Binder mutations at a site on a PadR family regulator

A helical tyrosine, set just before a proline and offering both an aromatic face and a hydroxyl, is the most distinctive residue of this site on a PadR family transcriptional regulator from Planctomycetota.

Target sequence: MPPRMADKLERDLSVGTAWLVVLAVIAGADEAIHGYEIARRLADDAPEGLSFKQGTLYPMLRAMEADGLIRSSLVPSTEGPARKCFVLTPDGRRVLSAWTDTWRRTSRWVNRIVGGLDAGR

Starting minibinder, 82 residues: GLDEYIAFFRRRPGDLGPAFRRVLAVLEAARDVPDASTPERRAILAAALKLAQDFEAARDGLSDEDHNLLFMIAFYFYERLQ

Predicted starting complex, target first:
């Protein structure tokens, strides 16, 4: 069966906003967040029928750390392997703020265009 | 490191099942390949990464500890493929 067009659009938007969403999830944690927990929160909040491709989170986290946007650490565990945790750097917080502003302006513009269709048609 | 993750896999309680045993076998094969940059090592590491990701995606019957172990393993292999 061909995929629904709405699912395709949601995937395309998720790809275009992936770094913003990942940074926002990390910033939303009160403390350093475990890598597994990032994946879980992305899956829980994803639009129906869509999740971030599991193979893309690790490259994004690695690239964000290489770009200086996040910092990782190993937190010891008595029951299993150490947990890899992530936190935003000061640069990461600045980038998140700027990208959030851009998204807000873009979404307001899109909503005005789409809302005109609903209201004035 | 890889040796540490293999040790945690082996100490995991209960029946590992065929999928867990396959992941362990691939981890052990990856440990035994000493040349970090050869195409053969890259192929083994890529196969190990894919297997760990596929197993994590199944998620059936996995504890939070198992999910973290698989996340750490996948991250380890991803870093080595660079």
């Amino acid at each position: 069966m061909p995929p629904r067009m709405a699912d395709k659009l949601e995937r395309d938007l998720s790809v275009g906003t992936a770094w913003l969403v990942v940074l926002a999830v990390i910033a939303g944690a009160d403390e350093a967040i475990h890598g597994y927990e990032i994946a879980r929160r992305l899956a829980d909040d994803a639009p129906e029928g869509l999740s971030f491709k599991q193979g893309t989170l690790y490259p994004m986290l690695r690239a964000m750390e290489a770009d200086g946007l996040i910092r990782s650490s190993l937190v010891p565990s008595t029951e299993g392997p150490a947990r890899k945790c992530f936190v935003l750097t000061p640069d990461g917080r600045r980038v998140l703020s700027a990208w959030t502003d851009t998204w807000r302006r873009t979404s307001r513009w899109v909503n005005r265009i789409v809302g005109g269709l609903d209201a004035g048609r | 490191g890889l040796d540490e993750y293999i040790a945690f896999f082996r100490r995991r309680p209960g029946d590992l099942g065929p999928a867990f045993r396959r992941v362990l076998a691939v981890l052990e094969a990856a440990r035994d390949v000493p040349d970090a940059s050869t195409p053969e090592r890259r192929a083994i590491l890529a196969a190990a990464l894919k297997l760990a990701q596929d197993f994590e995606a199944a998620r059936d019957g996995l504890s939070d500890e198992d999910h973290n172990l698989l996340f750490m393993i996948a991250f380890y292999f991803y870093e080595r493929l660079q």

That tyrosine is target Y58. The site also includes helical Y36, Q54 and R62, a loop around P81, and strand residues R83 and K84. All structures and effects described here are computed, and none was measured in an experiment. Mutations are always in the binder, and each design builds on the current lead, the best one so far.

The first design makes E56N in helix 3. The starting binder has no reliably placed pose, so the glutamate's contacts are unknown. The mutation is predicted to stabilize the complex and is kept. The binder now docks with N56 against target Y36, where a shorter, neutral amide may suit the ring better than a carboxylate.

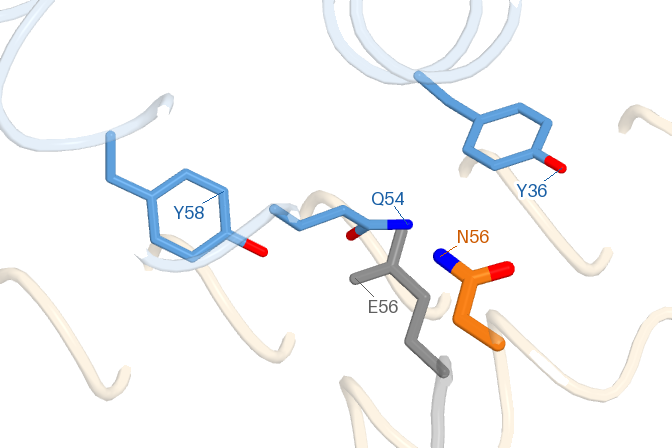
E56N with target Y36, Q54 and Y58, showing the old side chain in gray, the new in orange and target residues in blue. Only one of the repeated predictions is pictured each time, with dashes for its possible hydrogen bonds; the text counts only contacts that most of the models share.

F71M replaces a helix 4 phenylalanine that rests against target G35, Y36 and Y58. This design is a poorer predicted binder and is dropped. Its placement becomes uncertain, suggesting that flexible methionine cannot stand in for a flat ring between the tyrosines.

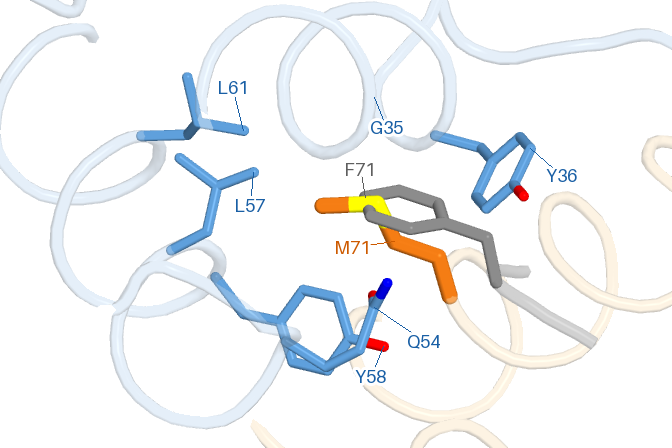
F71M among target G35, Y36, Y58 and their neighbors.

Q53N shortens a helix 3 glutamine that grazes target Q54, G55 and Y58. The mutation is expected to hurt, so Q53 stays. No dependable pose results, leaving no contacts to explain the loss.

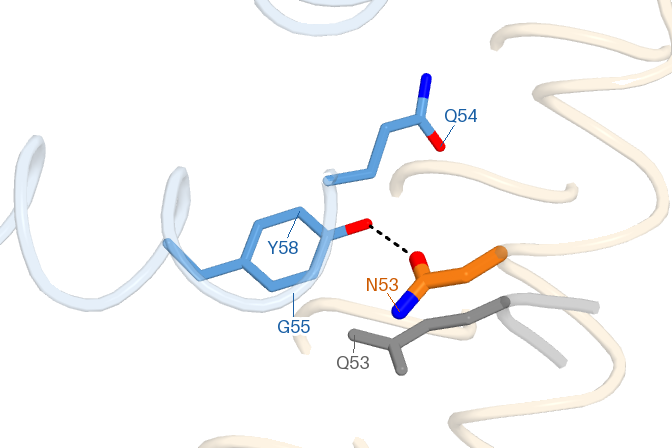
Q53N beside target Q54, G55 and Y58.

F71W enlarges the ring that lies against target G35, Y36 and Y58. The design is inferior to the current lead by the score. Docking is again uncertain, perhaps because the indole is too bulky for this space.

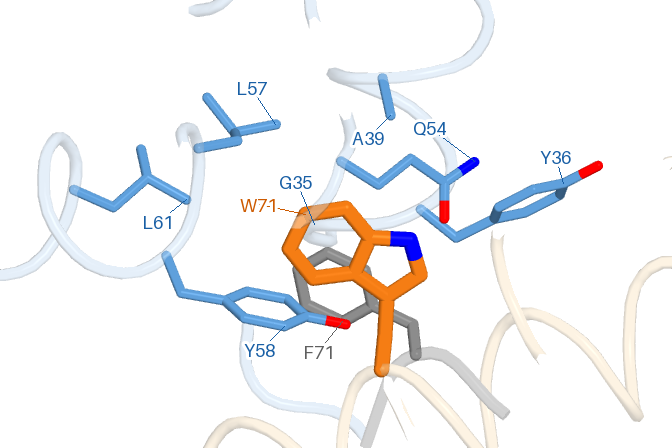
F71W with target G35, Y36, A39 and Y58 among the surrounding residues.

R59L changes a loop arginine in light contact with target Y36 and D44. It is predicted to destabilize the complex and is discarded. The binder has no convincing placement. Losing a positive charge near target D44 could matter, though the original contact is faint.

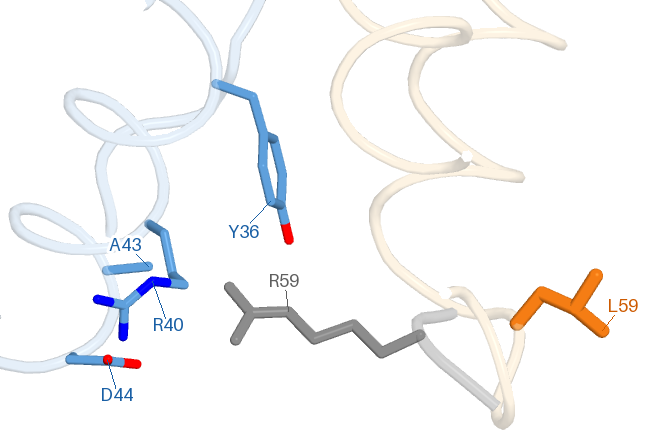
R59L laid onto the earlier design's pose, near target Y36, R40, A43 and D44.

E79D shortens the binder's helix 4 glutamate that forms a salt bridge with target R62. Predicted binding is about unchanged, and the current lead stands. Aspartate makes the same bridge, so charge appears to count for more than length.

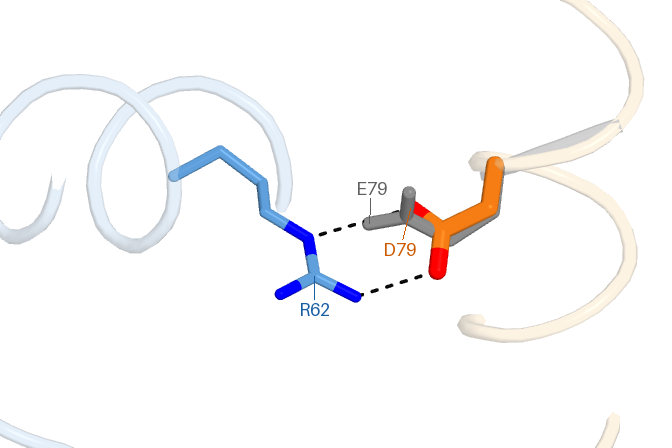
Binder E79D opposite target R62.

M72T alters a helix 4 methionine that leans on target K84. The result is a better predicted binder and becomes the current lead. T72 contacts target R83 and K84 and hydrogen bonds to the K84 backbone, a plausible source of the gain. Elsewhere, binder N56 meets target Q54, binder N68 meets target H34, and the backbone of binder E65 bonds to target R83, while binder H67 loses its hydrogen bond to target Y36.

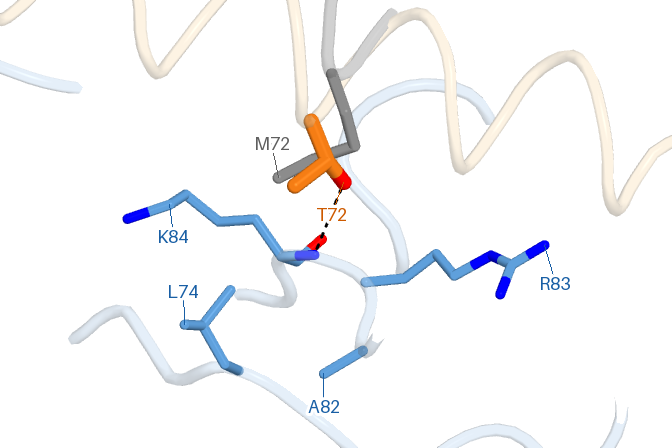
M72T next to target L74, A82, R83 and K84.

T72A trims that threonine where it engages target R83 and K84. This is expected to hurt greatly, and T72 is retained. Alanine yields no trustworthy pose. It has neither threonine's hydroxyl nor methionine's bulk, so it probably offers the strand little to hold.

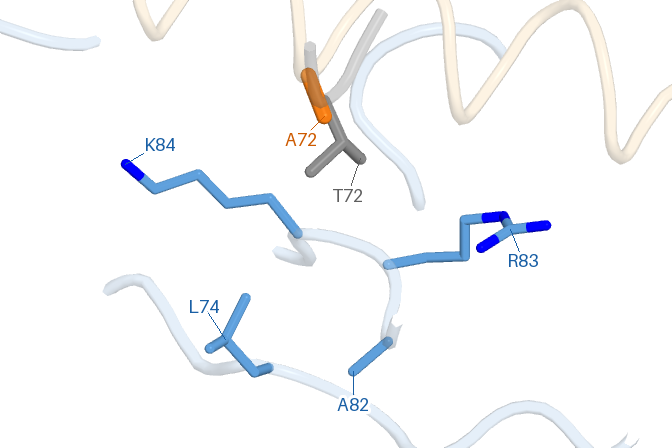
T72A facing target L74, A82, R83 and K84.

The next design pairs N56K with N68D. Binder N56 touches and hydrogen bonds to target Q54, while N68, in helix 4, sits against target H34 and R83. The pair is predicted to destabilize the complex and is set aside. K56 finds no lasting partner, whereas D68 keeps its neighbors. Binder E65 also leaves the vicinity of like-charged target E79, which ought to be favorable. Disengagement at position 56 may explain the loss, but neither mutation is tested alone.

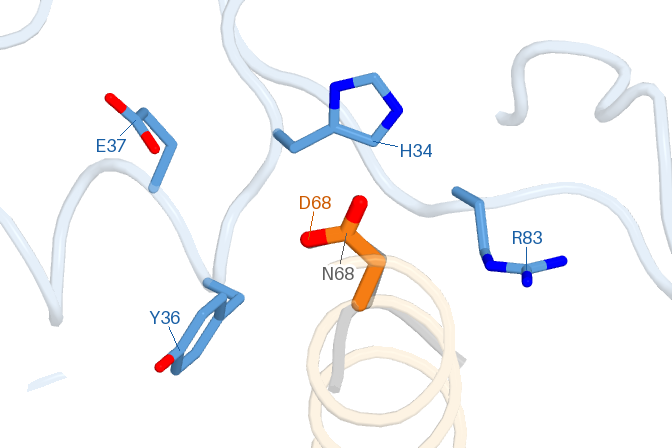
N68D with target H34, Y36, E37 and R83.

E4F puts an aromatic ring in helix 1, where the glutamate contacts target P81. By the score it is far inferior, and E4 stays. F4 still meets the proline, but binder N56 loses its hold on target Q54 and binder L69 leaves target R83. The ring may shift the binder enough to disturb distant contacts.

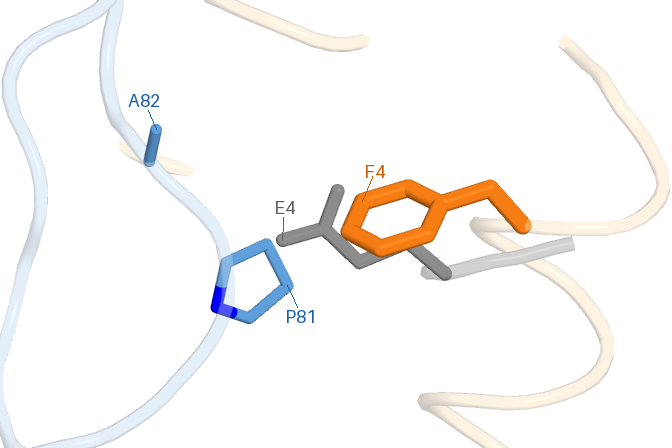
E4F beside target P81 and A82.

N56Q lengthens the amide that hydrogen bonds to target Q54. It is expected to make little difference and is not adopted. Q56 only brushes target Y36, Q54 and Y58, suggesting that the hydrogen bond is dispensable as long as a neutral amide occupies this position.

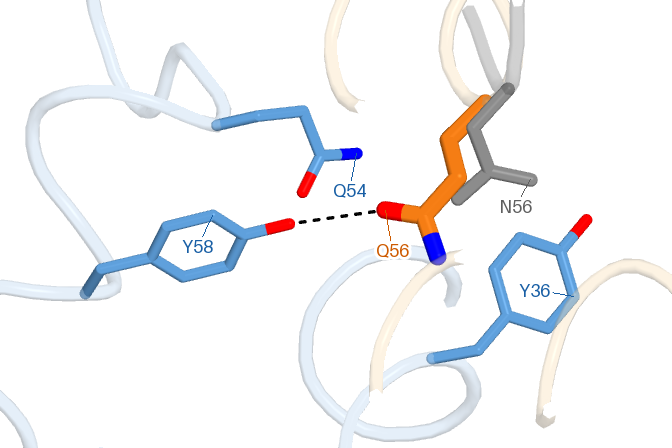
N56Q near target Y36, Q54 and Y58.

Q53T and E79D come together. In the current lead, Q53 lies against target Y58, and binder E79 only skims target R62 and K84. The combination is predicted to stabilize the complex, and both carry forward. T53 touches target Q54 and hydrogen bonds to Y58, while D79 forms a salt bridge with target R62. Binder Y5 gains packing and a hydrogen bond at target A82, although binder N56 and T72 lose packing with target Q54 and R83, respectively. The new polar contacts may drive the gain, but this design cannot divide the credit.

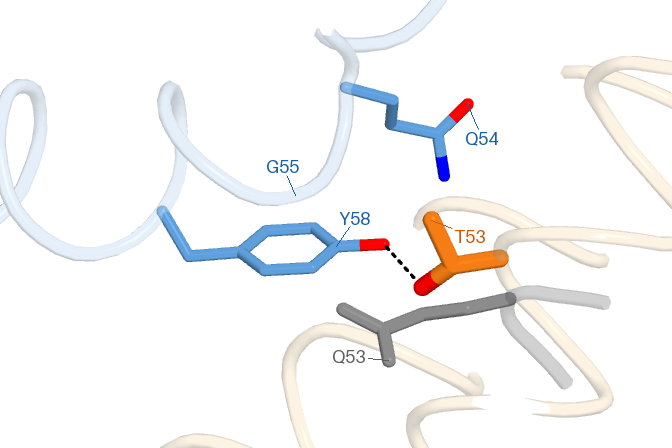
Q53T alongside target Q54, G55 and Y58.

L24A shrinks a helix 2 leucine that has no persistent contact with the target. The design is superior by the score and takes over as the current lead. A24 likewise makes no regular contact, and binder T53 stops touching target Q54. The contacts do not explain the improvement.

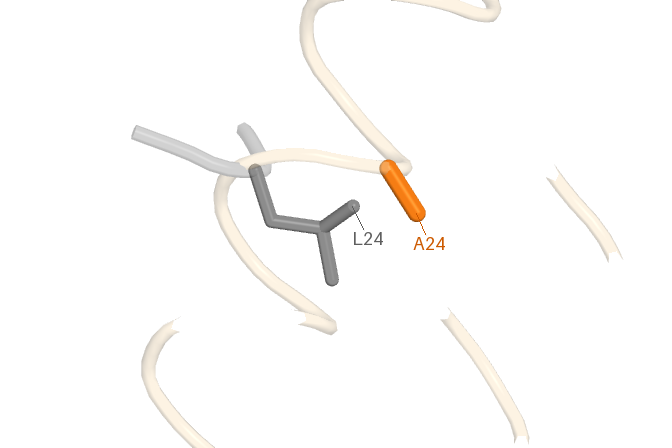
L24A, with no target residue close enough to be drawn.

T53Q restores glutamine in place of the threonine that hydrogen bonds to target Y58. The reversal gives a poorer predicted binder, so T53 remains. Q53 rests on the tyrosine without that bond, binder N56 loses its bond to target Q54, and binder F71 trades target Q54 for L57. This isolates a benefit from threonine, probably through its short, well-placed hydroxyl.

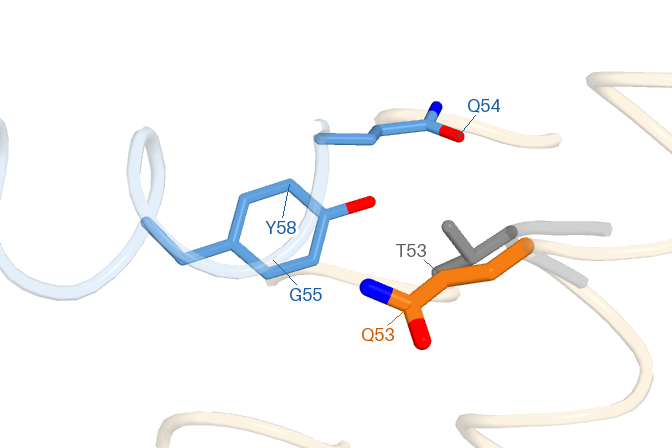
T53Q with target Q54, G55 and Y58.

F71I puts a branched aliphatic side chain where the ring now contacts target G35, Y36, Q54 and Y58. It is predicted to destabilize the complex severely and is rejected. I71 reaches only target G35 and Y36, and binder N56 comes away from Y36. Taken with methionine and tryptophan, this suggests that phenylalanine's shape matters beyond its hydrophobicity.

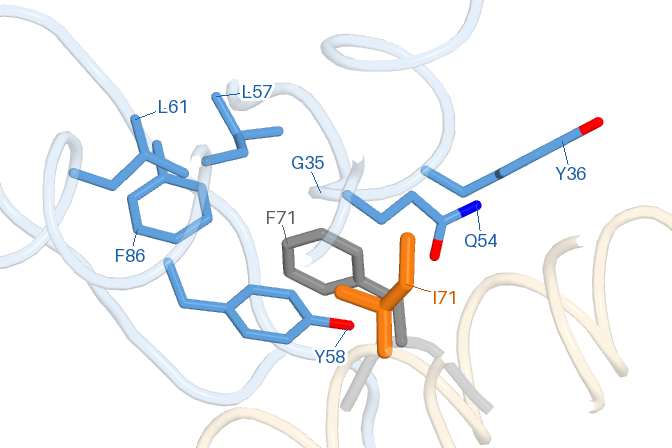
F71I amid target G35, Y36, Q54, Y58 and nearby residues.

E4R and Y5L change adjacent helix 1 residues. Both originals contact target P81, and Y5 also packs against target A82 and hydrogen bonds to its backbone. This is a far poorer predicted binder, and neither mutation is kept. R4 hardly reaches the proline, L5 retains only that proline contact, and binder F75 loses target L61. Leucine's lack of a ring and hydroxyl is a plausible cause, but the charge reversal at position 4 may contribute.

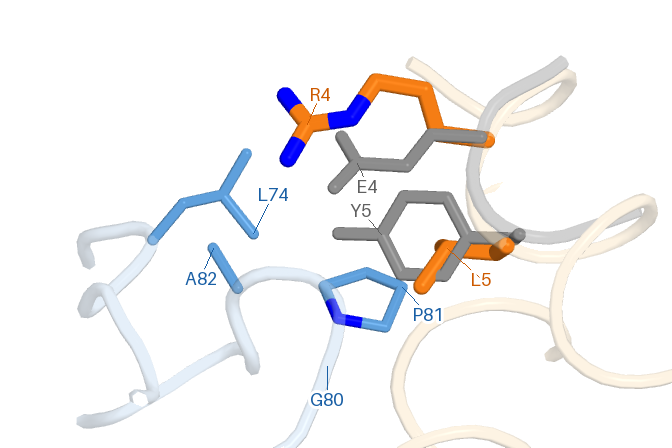
Y5L and E4R by target L74, G80, P81 and A82.

The best design overall carries L24A, Q53T, E56N, M72T and E79D. It is a far better predicted binder than the start, with a confidently modelled interface.

Final sequence: GLDEYIAFFRRRPGDLGPAFRRVAAVLEAARDVPDASTPERRAILAAALKLATDFNAARDGLSDEDHNLLFTIAFYFYDRLQ

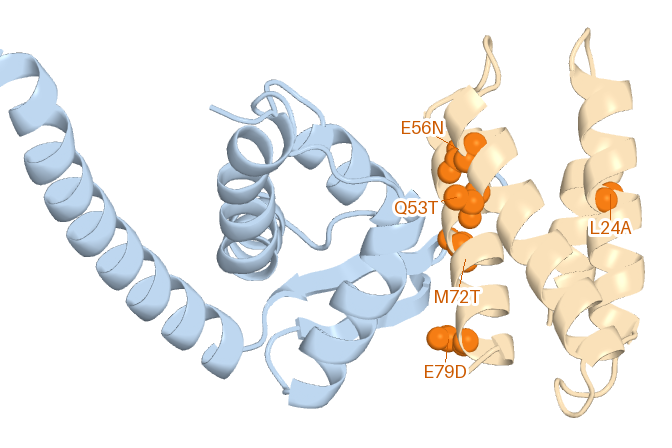
The final complex, with the target pale blue, the binder pale orange and side chains that differ from the start as orange spheres.

The predictions favor an interface centered on binder helix 4. Phenylalanine at 71 spans target Y36 and Y58, threonine at 72 bonds to the backbone of target K84, and an acid at 79 pairs with target R62. Binder F75 and Y78 add aromatic packing around target Y58 and R62, and binder E65 pairs with target R83, though these positions are untested. In helix 3, the preference is for threonine at 53 and a neutral amide at 56. In helix 1, E4, Y5 and F8 cover the target's P81 loop, while alanine at 24 in helix 2 is favored for unclear reasons. The predictions argue against reshaping binder F71, trimming T72 to alanine, placing an amide at 53, phenylalanine at 4 or leucine at 59, and combining N56K with N68D or E4R with Y5L.